Editing a minibinder against a Xanthomonadaceae monooxygenase

The surface covered by the binder stretched across helices, strands and loops of an antibiotic biosynthesis monooxygenase from Xanthomonadaceae, and mixed charged side chains with exposed hydrophobic ones. The 92-residue minibinder lay across it mainly through its first helix. Every structure and binding outcome here was computed, not measured.

Target sequence: MKLDDWFGGANIVEARAKIVAILTAKPGQARALEELLRGMVAPSRAEPGNLRWDIWQDSAEPGRFVLDELYRDQAAVAAHRGTAHFQHYLAVIDTLAQRQAHVVLPFVVADLVPAPSTREPKPGDAT

Starting binder: GSSSASASGLSPAEKAALRMKFLKQFDKLEAGLVKSRLLLQKLRIAKSKASGKDRKELKKAIKKTEAIIKRLRDQRAALQAEVKAKGFKNLV

Modelled complex:
């Protein structure tokens, strides 16, 4: 195996760590959910490894929120989960909302810009 | 002691320590899964550009990586079941 040759040695799989959470308030709990989430913003963004902690609201369902979280790496996610503000959130969130939370990774997609032309025959082509 | 197998027999401090031990285990499995899934994507891209011996080597690495991912997923599921059996609601 030539992993080192192809990827330049140890620790070749580096990526930001991303969490997406979808939170749907239980009946009567939308304001309490919003207040909890607003209280999370400043402390989460102050974490050394946090790069983004944003709240998005569903365009049709005002009691549904999406958390857009980005961290330097998985160690930063682990640090986040050890904070007092996260532990408080975890202790109360299931009384306020149905939730889905996913740690996600980059998915490689094709480049949309045109590639340099290489389809031309070499001898006698446009040069 | 002999009663440390269940959270119900632990002091508040012992429960917190056990929960943090489980959280550390969960974080390691999650980091391993992310790393392995990223590696699998890169291996598949490299295989799509390779031929001959290199392509065969990359196929072997892909199968090994897929097996690692399955093992880590099984370990994560087992950990989550143990956490629940010990009386903890959610780690994350």
């Amino acid at each position: 195996m030539k992993l080192d040759d192809w990827f330049g040695g140890a620790n070749i799989v580096e990526a930001r760590a991303k969490i997406v959470a979808i939170l749907t308030a239980k009946p009567g709990q939308a304001r309490a959910l919003e207040e909890l989430l607003r209280g999370m913003v400043a402390p989460s963004r102050a974490e050394p490894g946090n790069l983004r902690w944003d709240i998005w609201q569903d365009s049709a369902e005002p009691g549904r929120f999406v958390l857009d979280e980005l961290y330097r790496d998985q160690a930063a996610v682990a640090a986040h989960r050890g904070t007092a503000h996260f532990q408080h959130y975890l202790a109360v969130i299931d009384t306020l909302a149905q939730r889905q939370a996913h740690v996600v990774l980059p998915f490689v997609v094709a480049d949309l810009v045109p590639a340099p032309s290489t389809r031309e025959p070499k001898p006698g082509d446009a040069t | 002691g002999s009663s440390s197998a269940s959270a119900s027999g632990l002091s508040p401090a012992e429960k917190a320590a056990l929960r943090m031990k489980f959280l550390k285990q969960f974080d390691k499995l999650e980091a391993g899964l992310v790393k392995s899934r990223l590696l699998l994507q890169k291996l598949r891209i490299a295989k799509s550009k390779a031929s001959g011996k290199d392509r065969k080597e990359l196929k072997k690495a892909i199968k090994k990586t897929e097996a690692i991912i399955k093992r880590l997923r099984d370990q994560r599921a087992a950990l989550q079941a143990e956490v629940k059996a010990k009386g903890f609601k959610n780690l994350v």

At the start, binder Asp27 and Glu30 formed salt bridges with target Arg81. Further along the first helix, binder Gln41 hydrogen-bonded to the backbone of target Pro106 and Val108. The second helix met target Trp6, and the binder's tail reached target Arg99. Each candidate was made from the running best, initially this design, and compared with it.

1. R19Q/E30D/D54P left predicted binding about the same. The shorter binder Asp30 kept its contact with target Val103 but lost the salt bridge to Arg81. Binder Gln19 settled against target Leu90, and binder Pro54 touched target Trp6 as the aspartate had. Gains and losses may have balanced, and the starting design remained the running best.

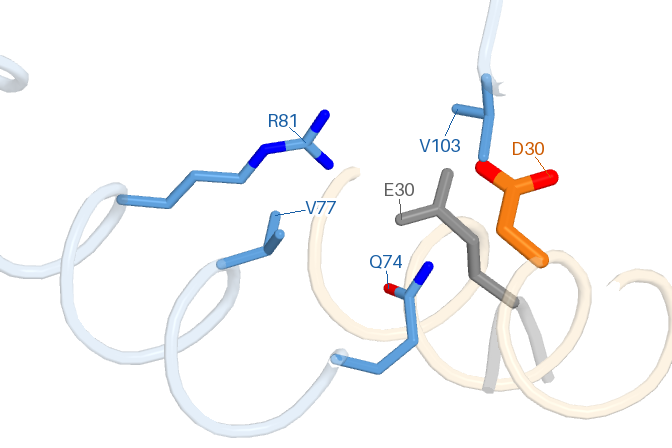
E30D near target Gln74, Val77, Arg81 and Val103, with the old side chain gray, the new one orange and target residues blue. Only one of the repeated predictions is pictured each time, with dashes for its possible hydrogen bonds; the discussion ignores those that don't recur across predictions.

2. With L38F/L39Y, predicted binding was essentially unchanged. Both binder leucines had rested on target Val13. The larger rings found other partners: Phe38 kept target Leu105 and added Ala15, Pro106 and Val108, while binder Tyr39 met target Phe7 and Ile12. The surface seemed to accommodate the bulk without rewarding it, and neither edit was kept.

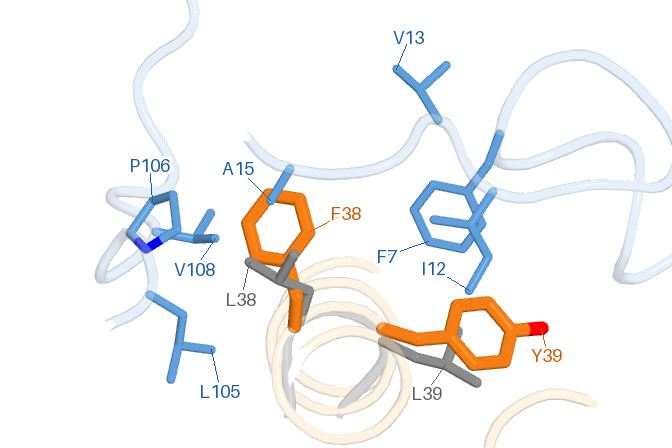
L38F/L39Y among target Phe7, Ile12, Val13, Ala15, Leu105, Pro106 and Val108.

3. A16L/N90Q made predicted binding stronger and became the running best. Binder Ala16 had made no lasting contact, whereas leucine reached target Leu90, plausibly burying more hydrophobic surface. In the binder's tail, Gln90 lay against target Arg99, which asparagine had only grazed. Binder Arg19 also gained a salt bridge to target Asp94, though it approached the like-charged Arg99. Either edit could have supplied the benefit.

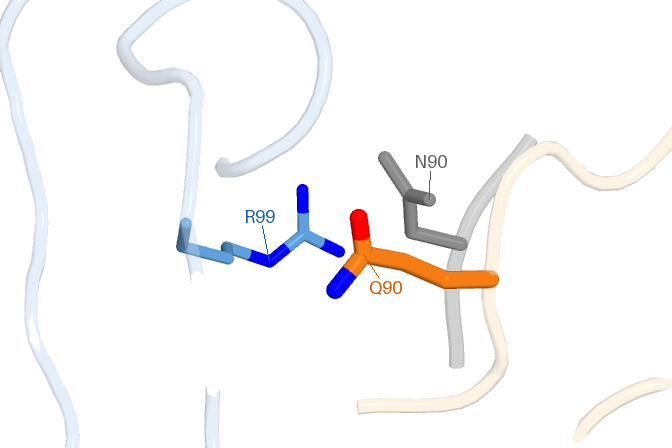
N90Q beside target Arg99, with the old binder laid onto the new pose.

4. Predicted binding was much weaker for R19F/L38V/D54E, which was discarded. The binder could not be placed reliably, so only the old contacts offered clues. Binder Arg19 had paired with target Asp94 and hydrogen-bonded to the backbone of Leu90, neither of which a phenylalanine side chain can do. That was a possible cause, though the other edits could also have contributed.

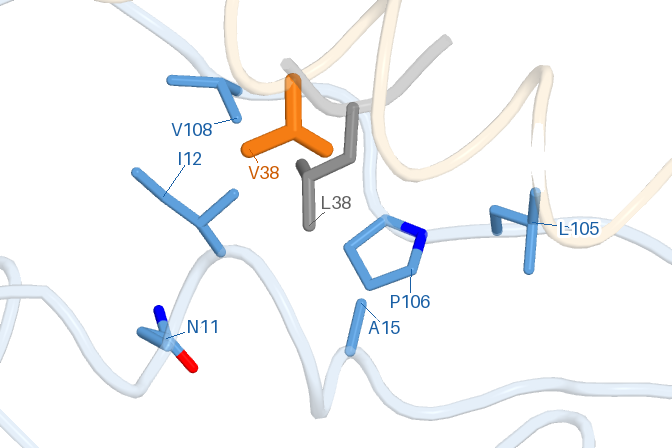
L38V with target Ile12, Ala15, Leu105, Pro106 and Val108.

5. S2I/E30D/V92R gave stronger predicted binding, and all three edits were carried forward. Binder Arg92 kept the backbone hydrogen bonds to target Tyr89 and Arg99, exchanged contact with Phe86 for Ala101, and formed a salt bridge with Glu69, despite lying near the positive Arg81. Binder Asp30 gave up the bridge to target Arg81, and binder Ile2 stayed off the interface. The new charge pair may have helped, but its effect was not isolated.

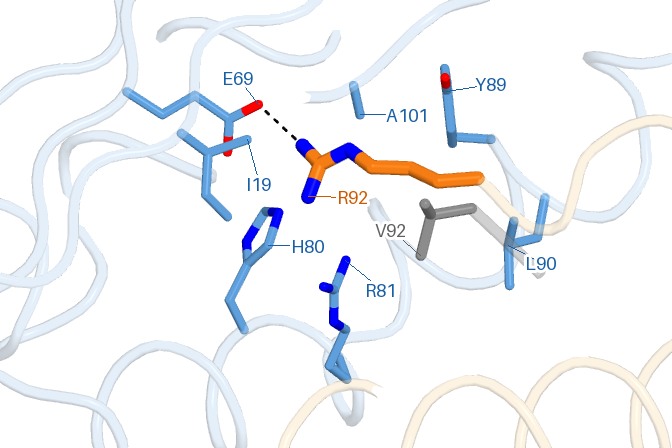
V92R amid target Glu69, Arg81, Tyr89 and Ala101.

6. R37Y/L58H weakened predicted binding and was dropped. Binder Tyr37 lay on target Leu105 just as arginine had, but binder His58 lost the leucine's contact with target Trp6. The binder shifted, and its residues 35, 38 and 39 left target Val13. The more polar histidine may have been a poorer partner for the tryptophan ring.

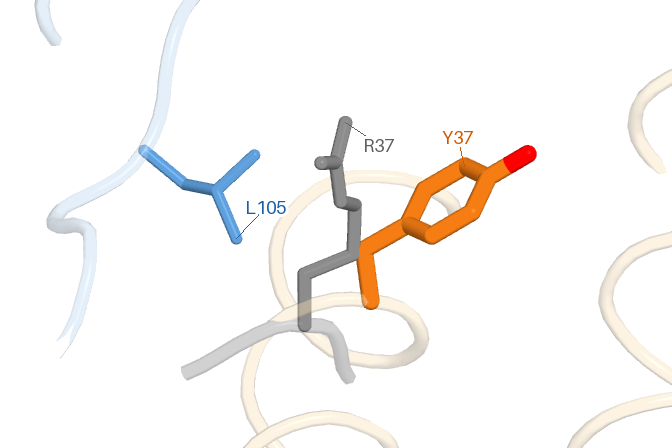
R37Y next to target Leu105.

7. D27N/D30E/R92V made little difference to predicted binding, so the running best stood. Binder Asn27 replaced a salt bridge to target Arg81 with a hydrogen bond, while binder Glu30 restored its own bridge to that arginine. Binder Val92 lost the pairing with target Glu69 but kept a backbone bond to Arg99. The restored bridge may have offset some of the losses.

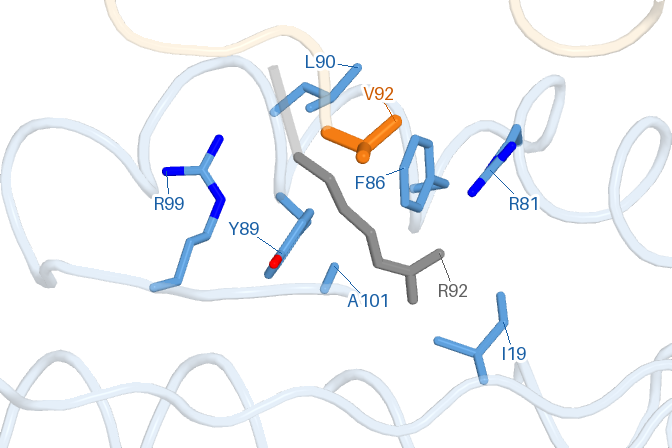
R92V with target Arg81, Phe86, Tyr89, Arg99 and Ala101.

8. For L23K/A31E/E57S, predicted binding was far weaker, and the candidate was rejected. Binder Leu23 had nestled against target Phe86 and Leu90, but lysine turned toward Ala78, Arg81 and Gly82. The binder moved, separating its Leu16 from target Leu90 and its Arg19 from target Asp94. Binder Glu31 and Ser57 made little or no contact. A charge probably suited the hydrophobic patch poorly, although it was not tested alone.

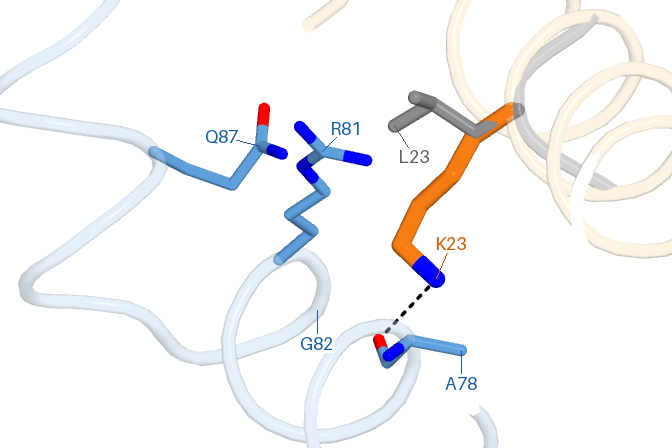
L23K near target Ala78, Arg81, Gly82 and Gln87, with the old binder laid onto the new pose.

9. D27Q/K42Y led to much weaker predicted binding and was not kept. Binder Gln27 touched target Gln74, Ala75 and Ala78 instead of pairing with Arg81. Binder Tyr42 lay against target Phe7, Ile12 and Val108 but lacked the lysine's hydrogen bond to the Ile12 backbone. The pose changed, and binder Leu16 left target Leu90. The added packing apparently could not make up for these losses.

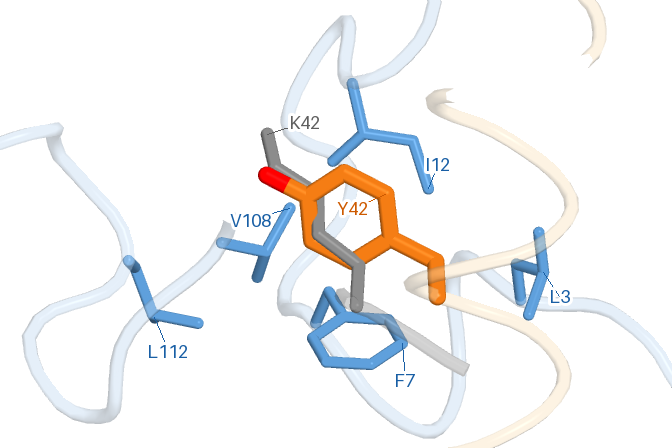
K42Y among target Leu3, Phe7, Ile12 and Val108.

10. Predicted binding held roughly level with D27T/R92V, leaving the running best in place. Binder Thr27 hydrogen-bonded to target Arg81 and touched Ala78, and binder Val92 retained the backbone bonds to target Tyr89 and Arg99. Both edits removed a salt bridge at little apparent cost, suggesting that a small polar residue could serve at binder position 27 and that the bridge to target Glu69 was dispensable.

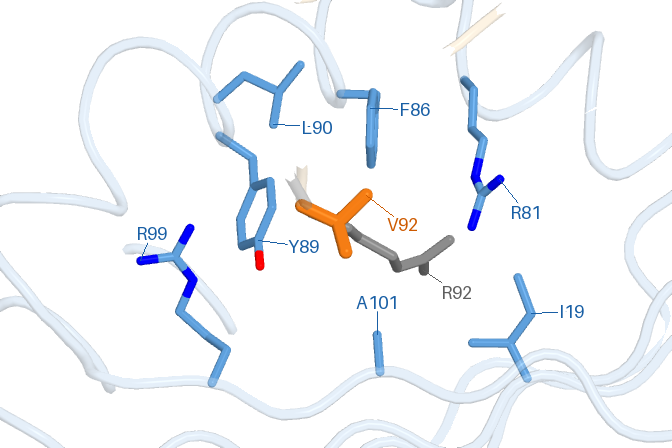
R92V beside target Arg81, Tyr89, Leu90, Arg99 and Ala101.

11. L38M/Q41M sharply weakened predicted binding and was set aside. No dependable arrangement of the complex emerged. Binder Leu38 had touched target Val13, and binder Gln41 had hydrogen-bonded to the backbone of target Pro106 and Val108. Methionine is close to glutamine in size but has no amide, so losing those bonds was a plausible, unproven cause.

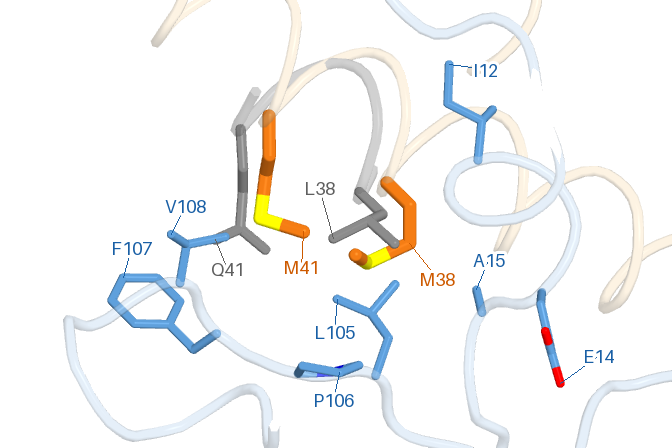
L38M/Q41M with target Ile12, Ala15, Leu105, Pro106, Phe107 and Val108.

12. Q90D/L91A brought no clear change in predicted binding and was not adopted. Binder Asp90 gained a salt bridge to target Arg99, but lost the glutamine's contacts with Gln98 and sat near the negative Asp94. Attraction and repulsion may have cancelled. Binder Leu91 had only brushed the target, so alanine had little to lose there.

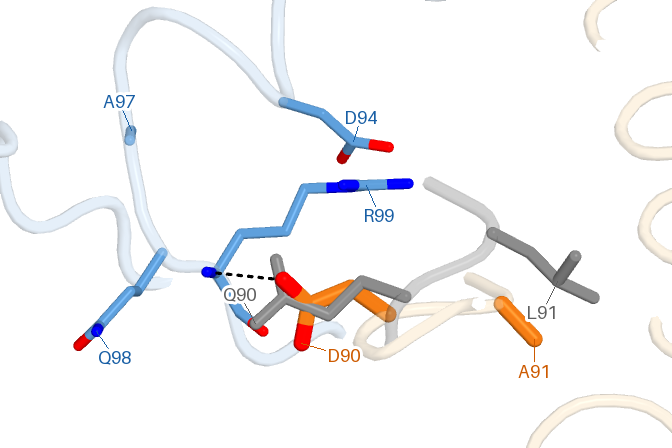
Q90D/L91A near target Asp94, Ala97, Gln98 and Arg99.

13. With L23A/Q41N, predicted binding became much weaker, and both edits were discarded. Binder Ala23 no longer reached target Phe86 and Leu90. Binder Asn41 still touched target Val108 but made none of the glutamine's backbone hydrogen bonds. The binder slid, and its Leu16 and Arg19 lost contacts. Each edit kept the general chemistry while shortening the side chain, which suggested that reach mattered at one or both sites.

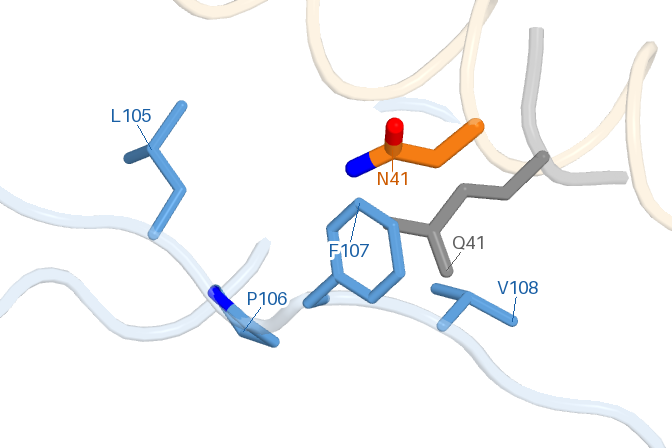
Q41N against target Leu105, Pro106, Phe107 and Val108.

14. L23I/L58M strengthened predicted binding and became the running best. Binder Ile23 kept target Phe86 and Leu90 and added Arg81, while binder Met58 stayed on target Trp6. Binder Lys42 and Glu57 gained contacts with target Val108 and Lys2, respectively. Both edits changed shape while remaining hydrophobic, and one or both probably refined the fit.

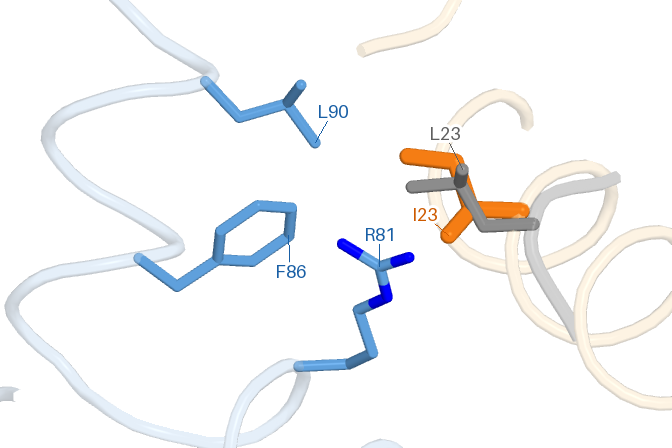
L23I beside target Arg81, Phe86 and Leu90.

15. D27N/S51D/M58L produced far weaker predicted binding and was rejected. Binder Asn27 held target Arg81 by a hydrogen bond in place of the salt bridge, and lost a backbone bond to Gln74. Binder Leu58 still met target Trp6, and binder Asp51 had no stable partner. Since D27N had been tolerated in candidate 7, albeit alongside binder Glu30, the contacts did not fully explain so large a drop.

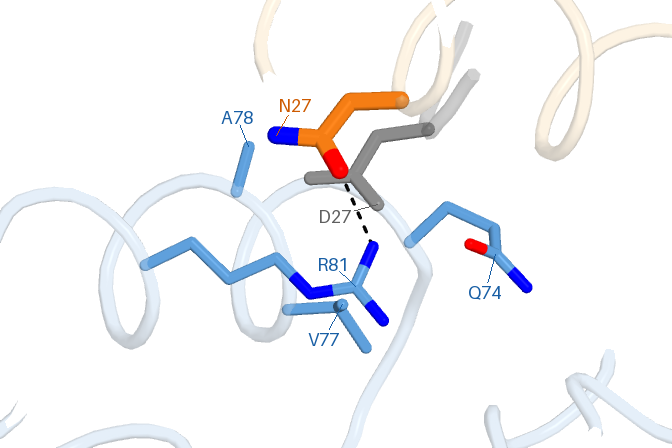
D27N near target Gln74, Val77, Ala78 and Arg81.

16. Predicted binding was much weaker after R19H/L43Y, so neither edit was retained. Binder His19 rested on target Leu90 without the arginine's bridge to Asp94. Binder Tyr43 met target Leu3 rather than Trp6 and Phe7, and the displaced helix lost contacts with Val13. The missing charge pair, the bulkier ring or both could have been responsible.

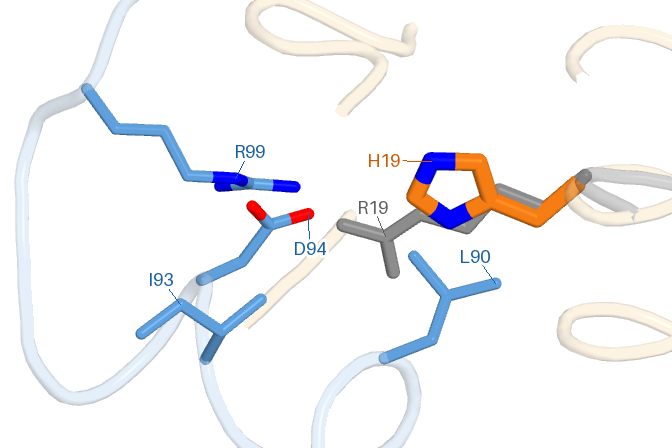
R19H with target Leu90, Ile93, Asp94 and Arg99.

17. D30E/K53A/M58L gave weaker predicted binding and was dropped. Binder Glu30 stayed on target Val103 without regaining its salt bridge, binder Ala53 remained off the interface, and binder Leu58 still touched target Trp6. Elsewhere, binder Lys42 lost target Val108 and binder Leu43 lost target Trp6. Together with candidate 15, this hinted that methionine suited binder position 58 better than leucine.

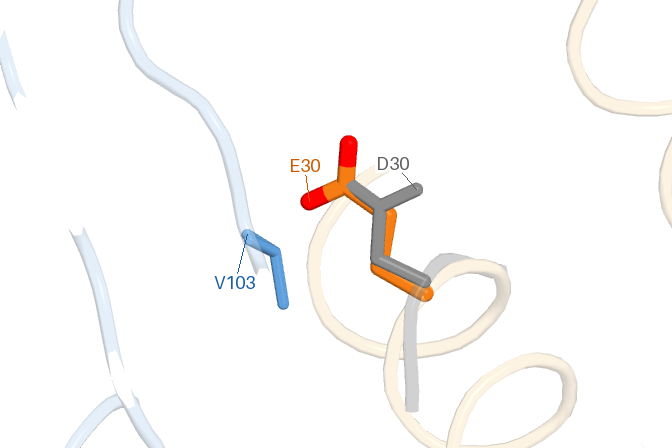
D30E next to target Val103.

18. D27F/Q90S left predicted binding far weaker and was discarded. The complex could not be modelled with confidence. Binder Asp27 had paired with target Arg81, and binder Gln90 had lain along target Arg99. A bulky, nonpolar ring probably fitted the first site poorly, and the short serine may have sacrificed packing at the second.

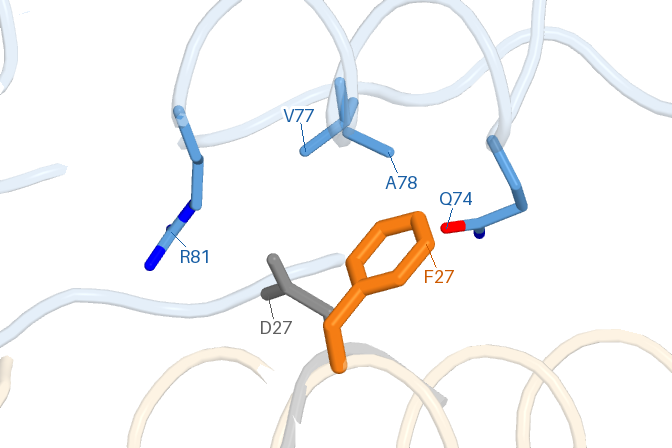
D27F among target Gln74, Val77, Ala78 and Arg81.

The best design overall was candidate 14, which carried S2I/A16L/L23I/E30D/L58M/N90Q/V92R. Its predicted binding was much stronger than that of the start, and its interface was modelled with confidence.

Final binder: GISSASASGLSPAEKLALRMKFIKQFDKLDAGLVKSRLLLQKLRIAKSKASGKDRKEMKKAIKKTEAIIKRLRDQRAALQAEVKAKGFKQLR

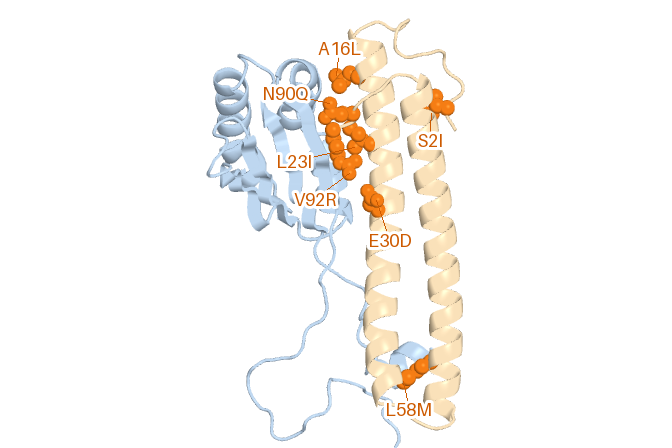
The whole final complex, with the target pale blue, the binder pale orange and side chains that differ from the start as orange spheres.

Because edits always came in groups, the preferences of single positions remained inferences. The predictions favored hydrophobic side chains at both ends of the interface: binder Leu16, Met20 and Ile23 on the patch formed by target Phe86 and Leu90, and binder Leu43 and Met58 around target Trp6. They also favored well-placed polar groups: binder Arg19 for target Asp94, aspartate or sometimes another small polar residue at binder position 27 for target Arg81, and binder Gln41, long enough to reach the backbone of target Pro106 and Val108. The binder's tail held the target around Arg99 while tolerating different side chains at positions 90 and 92. The predictions disfavored candidates that put a charged or tiny residue at binder position 23, enlarged position 27, placed histidine at 58, or replaced Arg19 or Gln41.